The binder covered a surface of leucine- and cysteine-bearing loops beside an aspartate-rich helix, on a 2Fe-2S iron-sulfur cluster binding domain-containing protein from Paraburkholderia elongata. All structures and effects on binding were computed, not measured.

Target: MSNINPIENQPHAESVLADVQTVASLVLTTREGLTHRLEARPGLSVMEIIRDAGIDELLALCGGSCSCATCHVYIDPEFEGRLGRMSDDENDLLDAASNRKANSRLSCQLLFRDELEGLKVTIAQD

Starting binder, 64 residues in two helices: SYYRIFKILAIIFKILAKLARKYKGKDEKIYRILKEIAKIIEKLMKIVERKIILRRRRRRRANQ

Modelled complex:
């Protein structure tokens, strides 16, 4: 009567640990310097991730249509090679905006993908 | 409303940004003027956005 039972069932202690690791995230630094780790799902824009987390420092009321510069962020250069190409519209808006830096992007134009796990994003200053 | 004002300013800003690009390298005086106007629009958009944010923060506190 052997009972290798389901309680080994710690079943899944190892698989539980693996499951805990599966949620993708990005790291946001606000204008006040506070850092937040936000749940990030592939297919959402970085702007949508920030908005859905309730961070109201960036409203991006244009809905992601690439029509304003208020979703302006700085992306840690570590991720530069993994970002999508900047469109002419995005470049034009950033050129007209104040405070453009080499690592400037419009967060509405960055679709989150698994390659961007741990993406470090800073909301651009006024 | 502040939302409507913001949306109008965003349209104007994008028009200015794209127009400025048309003159870049062709007429630097016009290019620079358009960018200066765009900077003014950007500042107005940031002011309006801040008013929206502050109203939302006040509403959340009032609902507590």
């Amino acid at each position: 009567m052997s009972n290798i039972n389901p309680i080994e069932n710690q079943p899944h202690a190892e698989s539980v640990l693996a499951d805990v690791q599966t949620v993708a995230s990005l790291v946001l630094t606000t204008r006040e310097g506070l850092t937040h780790r936000l749940e990030a799902r592939p297919g959402l824009s970085v702007m949508e991730i920030i908005r859905d987390a309730g961070i109201d420092e960036l409203l991006a009321l244009c809905g992601g249509s690439c029509s304003c510069a208020t979703c302006h962020v700085y992306i840690d250069p570590e991720f530069e090679g993994r970002l999508g190409r900047m469109s002419d519209d995005e470049n034009d808006l950033l050129d007209a905006a104040s405070n453009r830096k080499a690592n400037s992007r419009l967060s509405c134009q960055l679709l989150f993908r698994d390659e961007l796990e741990g993406l470090k994003v800073t909301i651009a200053q006024d | 409303s502040y939302y409507r004002i913001f949306k109008i300013l965003a349209i104007i800003f994008k028009i200015l940004a794209k127009l400025a690009r048309k003159y870049k390298g062709k007429d630097e005086k016009i290019y620079r003027i358009l960018k200066e106007i765009a900077k003014i629009i950007e500042k107005l958009m940031k002011i309006v956005e801040r008013k929206i944010i502050l109203r939302r923060r006040r509403r959340r506190r009032a609902n507590q």

Each design was built on the best so far, the reference, and compared with it. Substituted residues belong to the binder, and the partners they touched belong to the target.

The first design carried Y3F/F13S in helix 1. Y3 had rested on target L61, and F13 on A69, L93, A96 and A97. Against the starting reference, the pair sharply lowered predicted affinity. No reliable pose emerged, probably because small, polar serine left a hydrophobic patch uncovered.

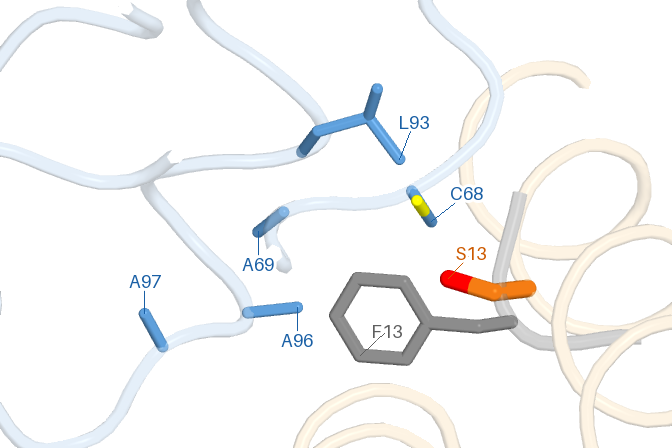
F13S near target A69, L93, A96 and A97, with the old side chain gray, the new one orange and target residues blue. In every panel, a dashed line is a polar contact in that particular model; the text counts only contacts that most of the models share.

In K14R/R56F, K14 had hydrogen-bonded to the target's C66 backbone, packed on S67 and L93 and paired with D89, while R56 grazed L59. The predicted outcome was a loss. R14 kept the salt bridge but left C66, F56 found no steady partner, and binder E49 stopped packing on L59. Either substitution could have been responsible.

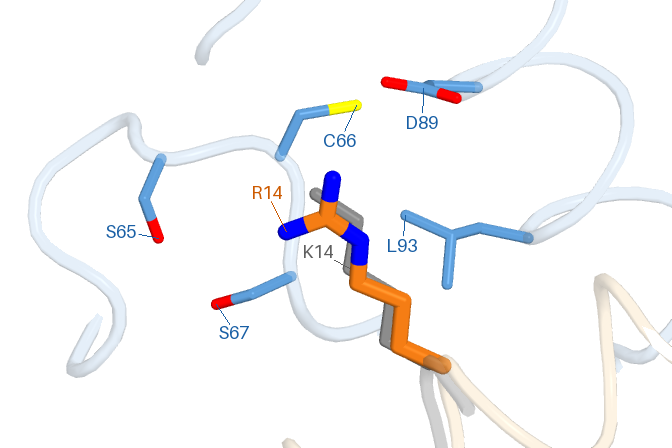
K14R near target C66, S67, D89 and L93.

K18R/R56Q altered a lysine paired with target D89 and, again, the arginine grazing L59. Predicted binding moved in neither direction. R18 kept the salt bridge and Q56 the light touch, suggesting that either positive side chain served at 18. The reference stayed.

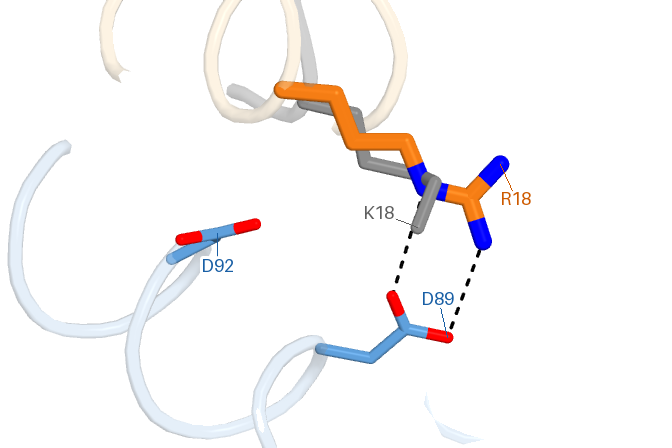
K18R near target D89 and D92.

A17L/K35E replaced an alanine lying against target D92 and L93 and a helix 2 lysine hydrogen-bonded to the D95 backbone. Introducing them greatly reduced predicted affinity. The complex could not be modelled confidently; leucine may have crowded the target helix, or glutamate repelled D95.

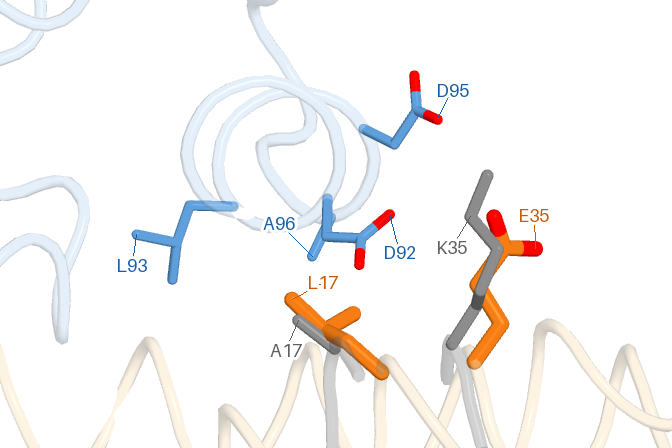
A17L/K35E near target D92, L93, D95 and A96.

K39Q/A62L changed two helix 2 residues without steady target contacts. The consequence was stronger predicted binding. Q39 hydrogen-bonded to the target's A96 backbone and packed on A97 and S98, while L62 stayed free, making the amide the likelier contributor. This design became the reference.

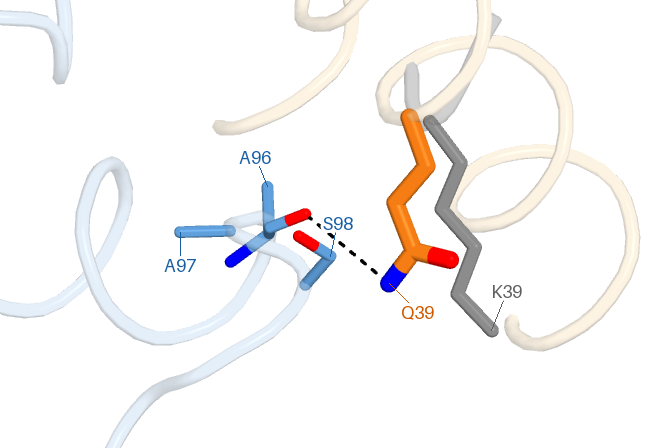
K39Q near target A96, A97 and S98.

A17L/Q39F replaced that glutamine and the alanine, which now touched only target L93. Predicted affinity was much reduced. No dependable pose remained: phenylalanine could not supply the hydrogen bond, and leucine may have been too bulky.

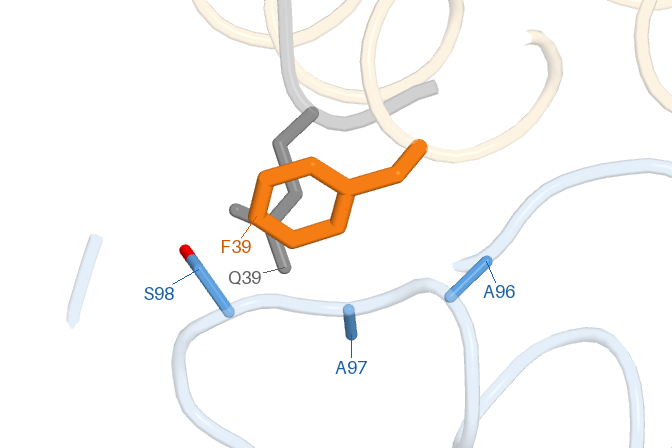
Q39F near target A96, A97 and S98.

K24E/E49K reversed two charges. K24, in the binder's loop, had paired with target D95; E49 had hydrogen-bonded to the L59 backbone and packed on L59 and L61. Relative to the reference, predicted affinity fell steeply. The pose became uncertain, plausibly through repulsion at D95 or loss of the backbone bond.

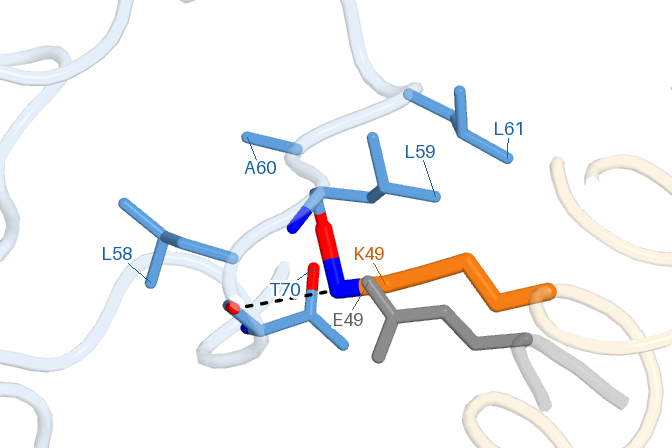
E49K near target L59, A60, L61 and T70.

E49Q/R56E changed the same glutamate and the arginine brushing target L59 and L61. The predicted outcome was a wash, and the reference stayed. Q49 only skimmed the target, E56 had no steady partner, and binder Q39 lost its A96 bond. The contacts did not explain this tolerance.

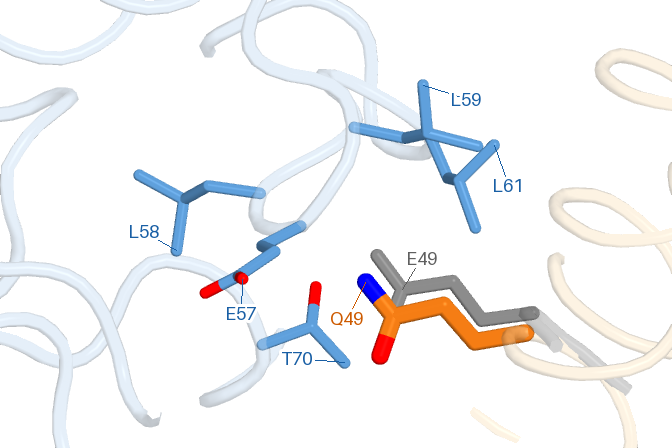
E49Q near target E57, L59, L61 and T70.

K14Y/I53A replaced the lysine bonded to target C66 and D89 and an isoleucine packed on D56 and L59. Predicted binding moved upward. Y14 packed on S67, D89 and L93 and hydrogen-bonded to D89, while A53 retained L59. A hydroxyl-tipped ring may have suited this partly polar site, though the alanine could also have helped. This became the reference.

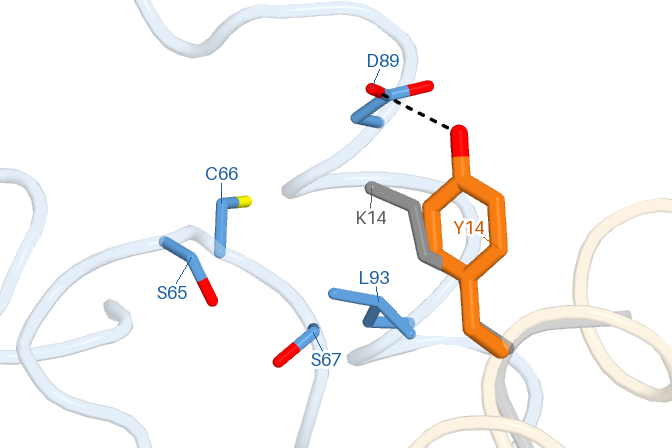
K14Y near target C66, S67, D89 and L93.

In F13L/R21Q, F13 had covered target C68, A69, L93, A96 and A97, and R21 had paired with D92. Introducing the pair cut predicted affinity severely. No trustworthy pose was found; leucine perhaps underfilled the patch, and glutamine could not form the salt bridge.

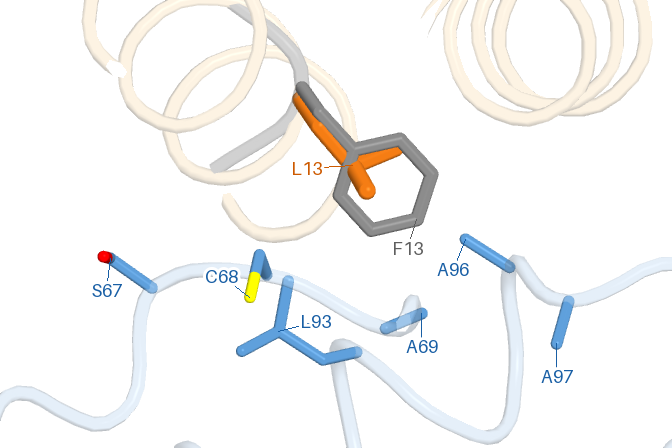
F13L near target C68, A69, L93, A96 and A97.

K46N/A53S changed a lysine skimming target Q125 and D126 and the alanine on L59. The consequence was weaker predicted binding. N46 only brushed D126, and S53 only brushed D56 and L59. Polar serine may have been a poorer neighbour for leucine.

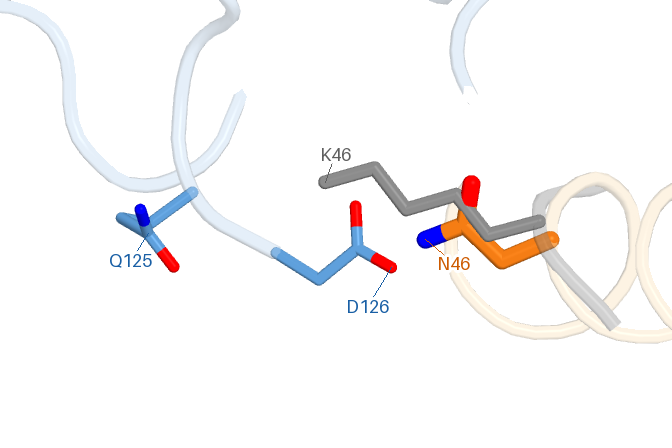
K46N near target Q125 and D126.

A17D/K18T replaced the alanine on target L93 and the lysine now bridging D89 and D92. Predicted affinity dropped heavily. The binder had no convincing placement, probably because adding a negative charge and removing a positive one opposed the acidic helix.

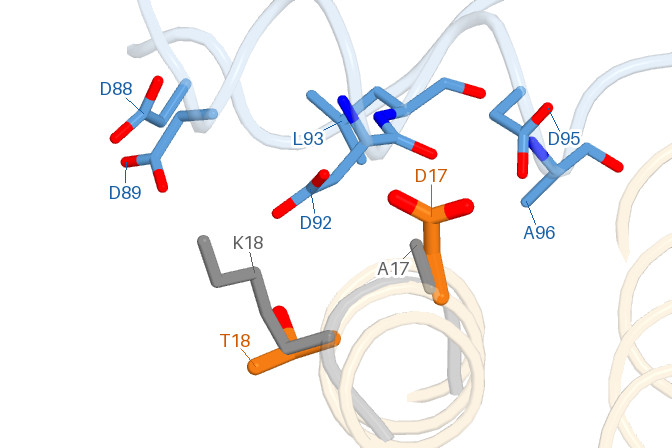
A17D/K18T laid onto the reference pose, near target D89, D92 and L93.

In A10E/Y31K, A10 had lightly touched target C62, S67 and C68, and Y31 had hydrogen-bonded to D95. Against the reference, the pair lowered predicted affinity. E10 packed on C62 and hydrogen-bonded to S67, but K31 found no steady partner, and binder Y14 and K35 lost their hydrogen bonds. The weaker hold on the acidic helix may have outweighed the new contacts.

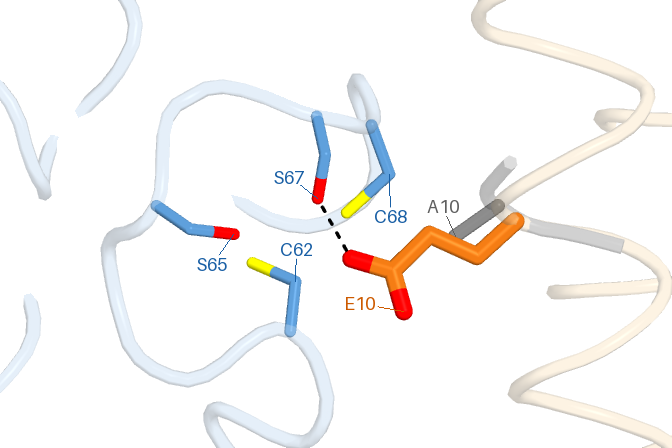
A10E near target C62, S67 and C68.

E49Q/A53V changed two residues resting on target L59, the glutamate also bonding to its backbone. The predicted outcome was a loss. Q49 bonded to the E57 backbone instead, V53 packed on D56 and L59, and binder F6 left C62. Valine may have shifted the helix, since E49Q had been tolerated earlier, albeit in a different background.

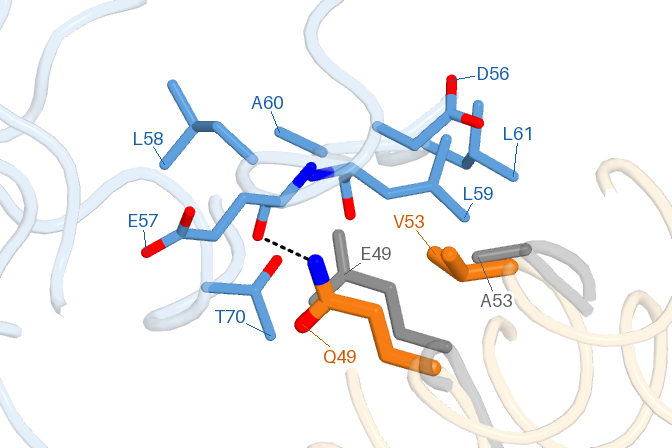
E49Q/A53V near target D56, E57, L59 and L61.

A53R/R56S replaced the alanine on target L59 and the arginine grazing L59 and L61. Predicted binding moved downward. R53 bonded to the target's D56 backbone and S56 had no steady contact, while binder I52 left L59 and R60 lost its D56 salt bridge. The long arginine probably displaced its neighbours.

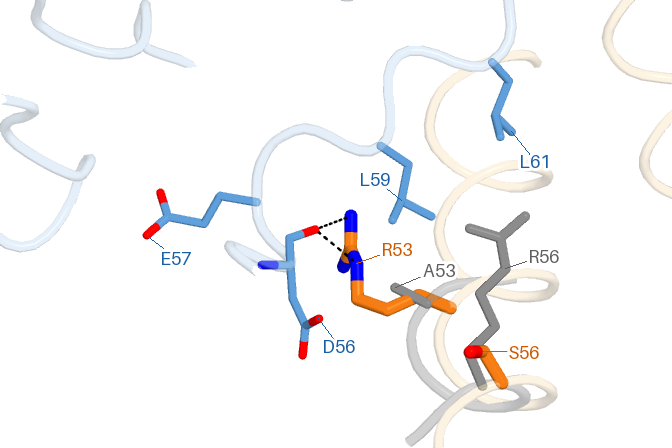
A53R/R56S near target D56, E57, L59 and L61.

In F6M/E42D, F6 had covered target L61, C62, C68 and T70, while E42 packed on A97 and S98 and hydrogen-bonded to the S98 backbone and side chain. Introducing both lowered predicted affinity markedly. M6 reached only L59 and L61; D42 kept its bonds, but binder Y14, A17 and Y31 lost contacts with the acidic helix. Losing the ring or shortening the acid may have shifted the binder.

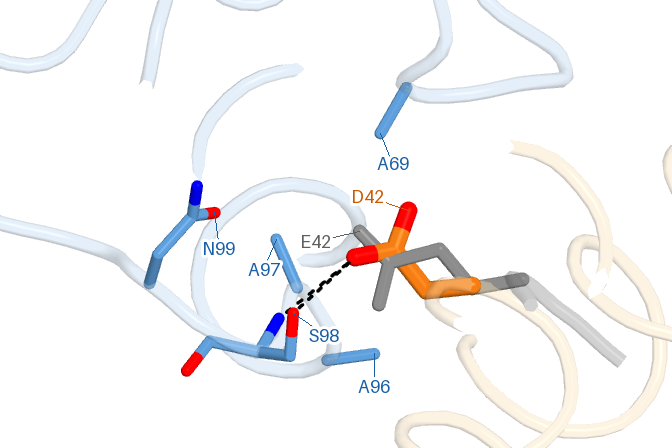
E42D near target A96, A97 and S98.

Y31F/E42N removed the hydroxyl bonded to target D95 and the carboxylate bonded to S98. The consequence was far weaker predicted binding. F31 had no steady contact, N42 merely packed on A97, and binder K35 and Q39 lost their bonds to the D95 and A96 backbones. This polar network appeared to work as a unit.

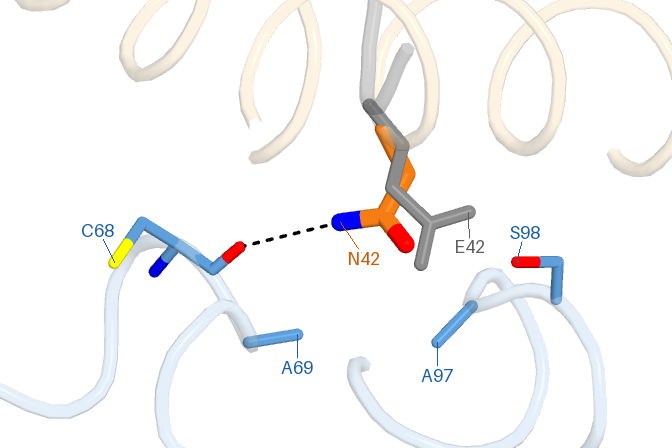
E42N near target A97 and S98.

Y3I/K35P replaced the tyrosine on target L61 and the lysine bonded to the D95 backbone. Predicted affinity was greatly reduced. No credible pose resulted; proline likely distorted helix 2, though the lost ring may also have mattered.

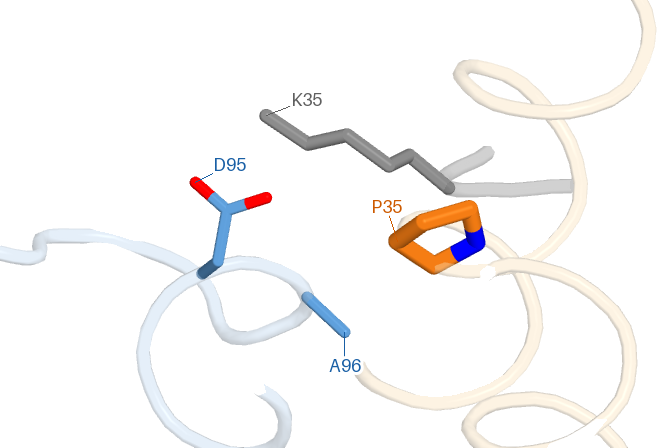
K35P laid onto the reference pose, near target D95 and A96.

Y31R/K46Y changed the tyrosine bonded to target D95 and the lysine skimming Q125 and D126. Compared with the reference, the pair raised predicted affinity. R31 formed a salt bridge with D95, which lysine had not managed, and Y46 packed on T70 and D126. Arginine's reach and the ring's broader surface could each have helped, and both were kept.

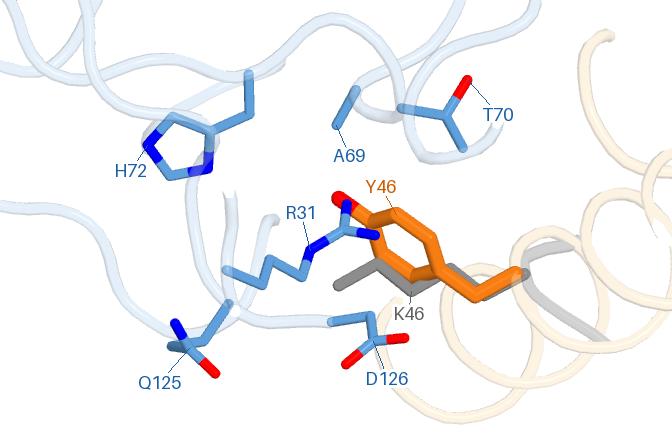
K46Y near target T70, Q125 and D126.

That design was the best overall. It carried K14Y/Y31R/K39Q/K46Y/I53A/A62L, had a confidently modelled interface, and was predicted to bind far better than the start.

Final binder: SYYRIFKILAIIFYILAKLARKYKGKDEKIRRILKEIAQIIEKLMYIVERKIALRRRRRRRLNQ

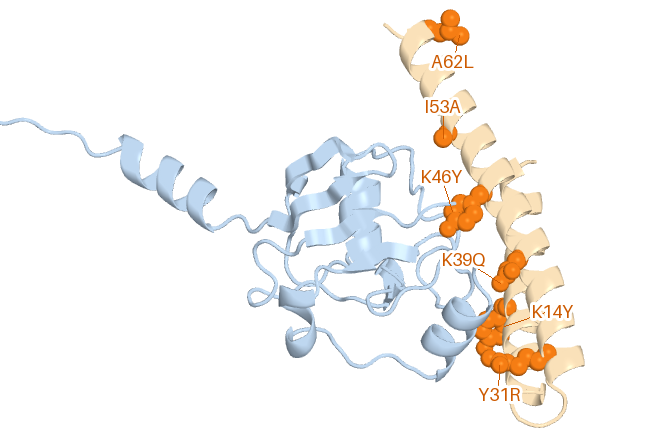
The final complex, with the target pale blue, the binder pale orange and side chains differing from the start as orange spheres.

Because substitutions came in pairs, preferences at single positions remained inferences. The predictions favored binder aromatics over the target's nonpolar surfaces: F13 on A69, L93, A96 and A97, F6 on L61, C62, C68 and T70, Y3 on L61, and Y46 on T70. Along the target's acidic helix, they favored binder Y14 as a hydrogen-bond donor to D89, and positive side chains at 18, 21, 31 (arginine) and 35 facing D89, D92 and D95. Binder Q39 and E42 supplied hydrogen bonds to target A96 and S98, E49 held the L59 backbone, and alanine suited the close approaches at 17 and 53.

The predictions disfavored designs that removed the rings at binder positions 3, 6 or 13, enlarged 17 or 53, shortened E42, placed acids opposite the target's acidic helix, or put proline inside helix 2.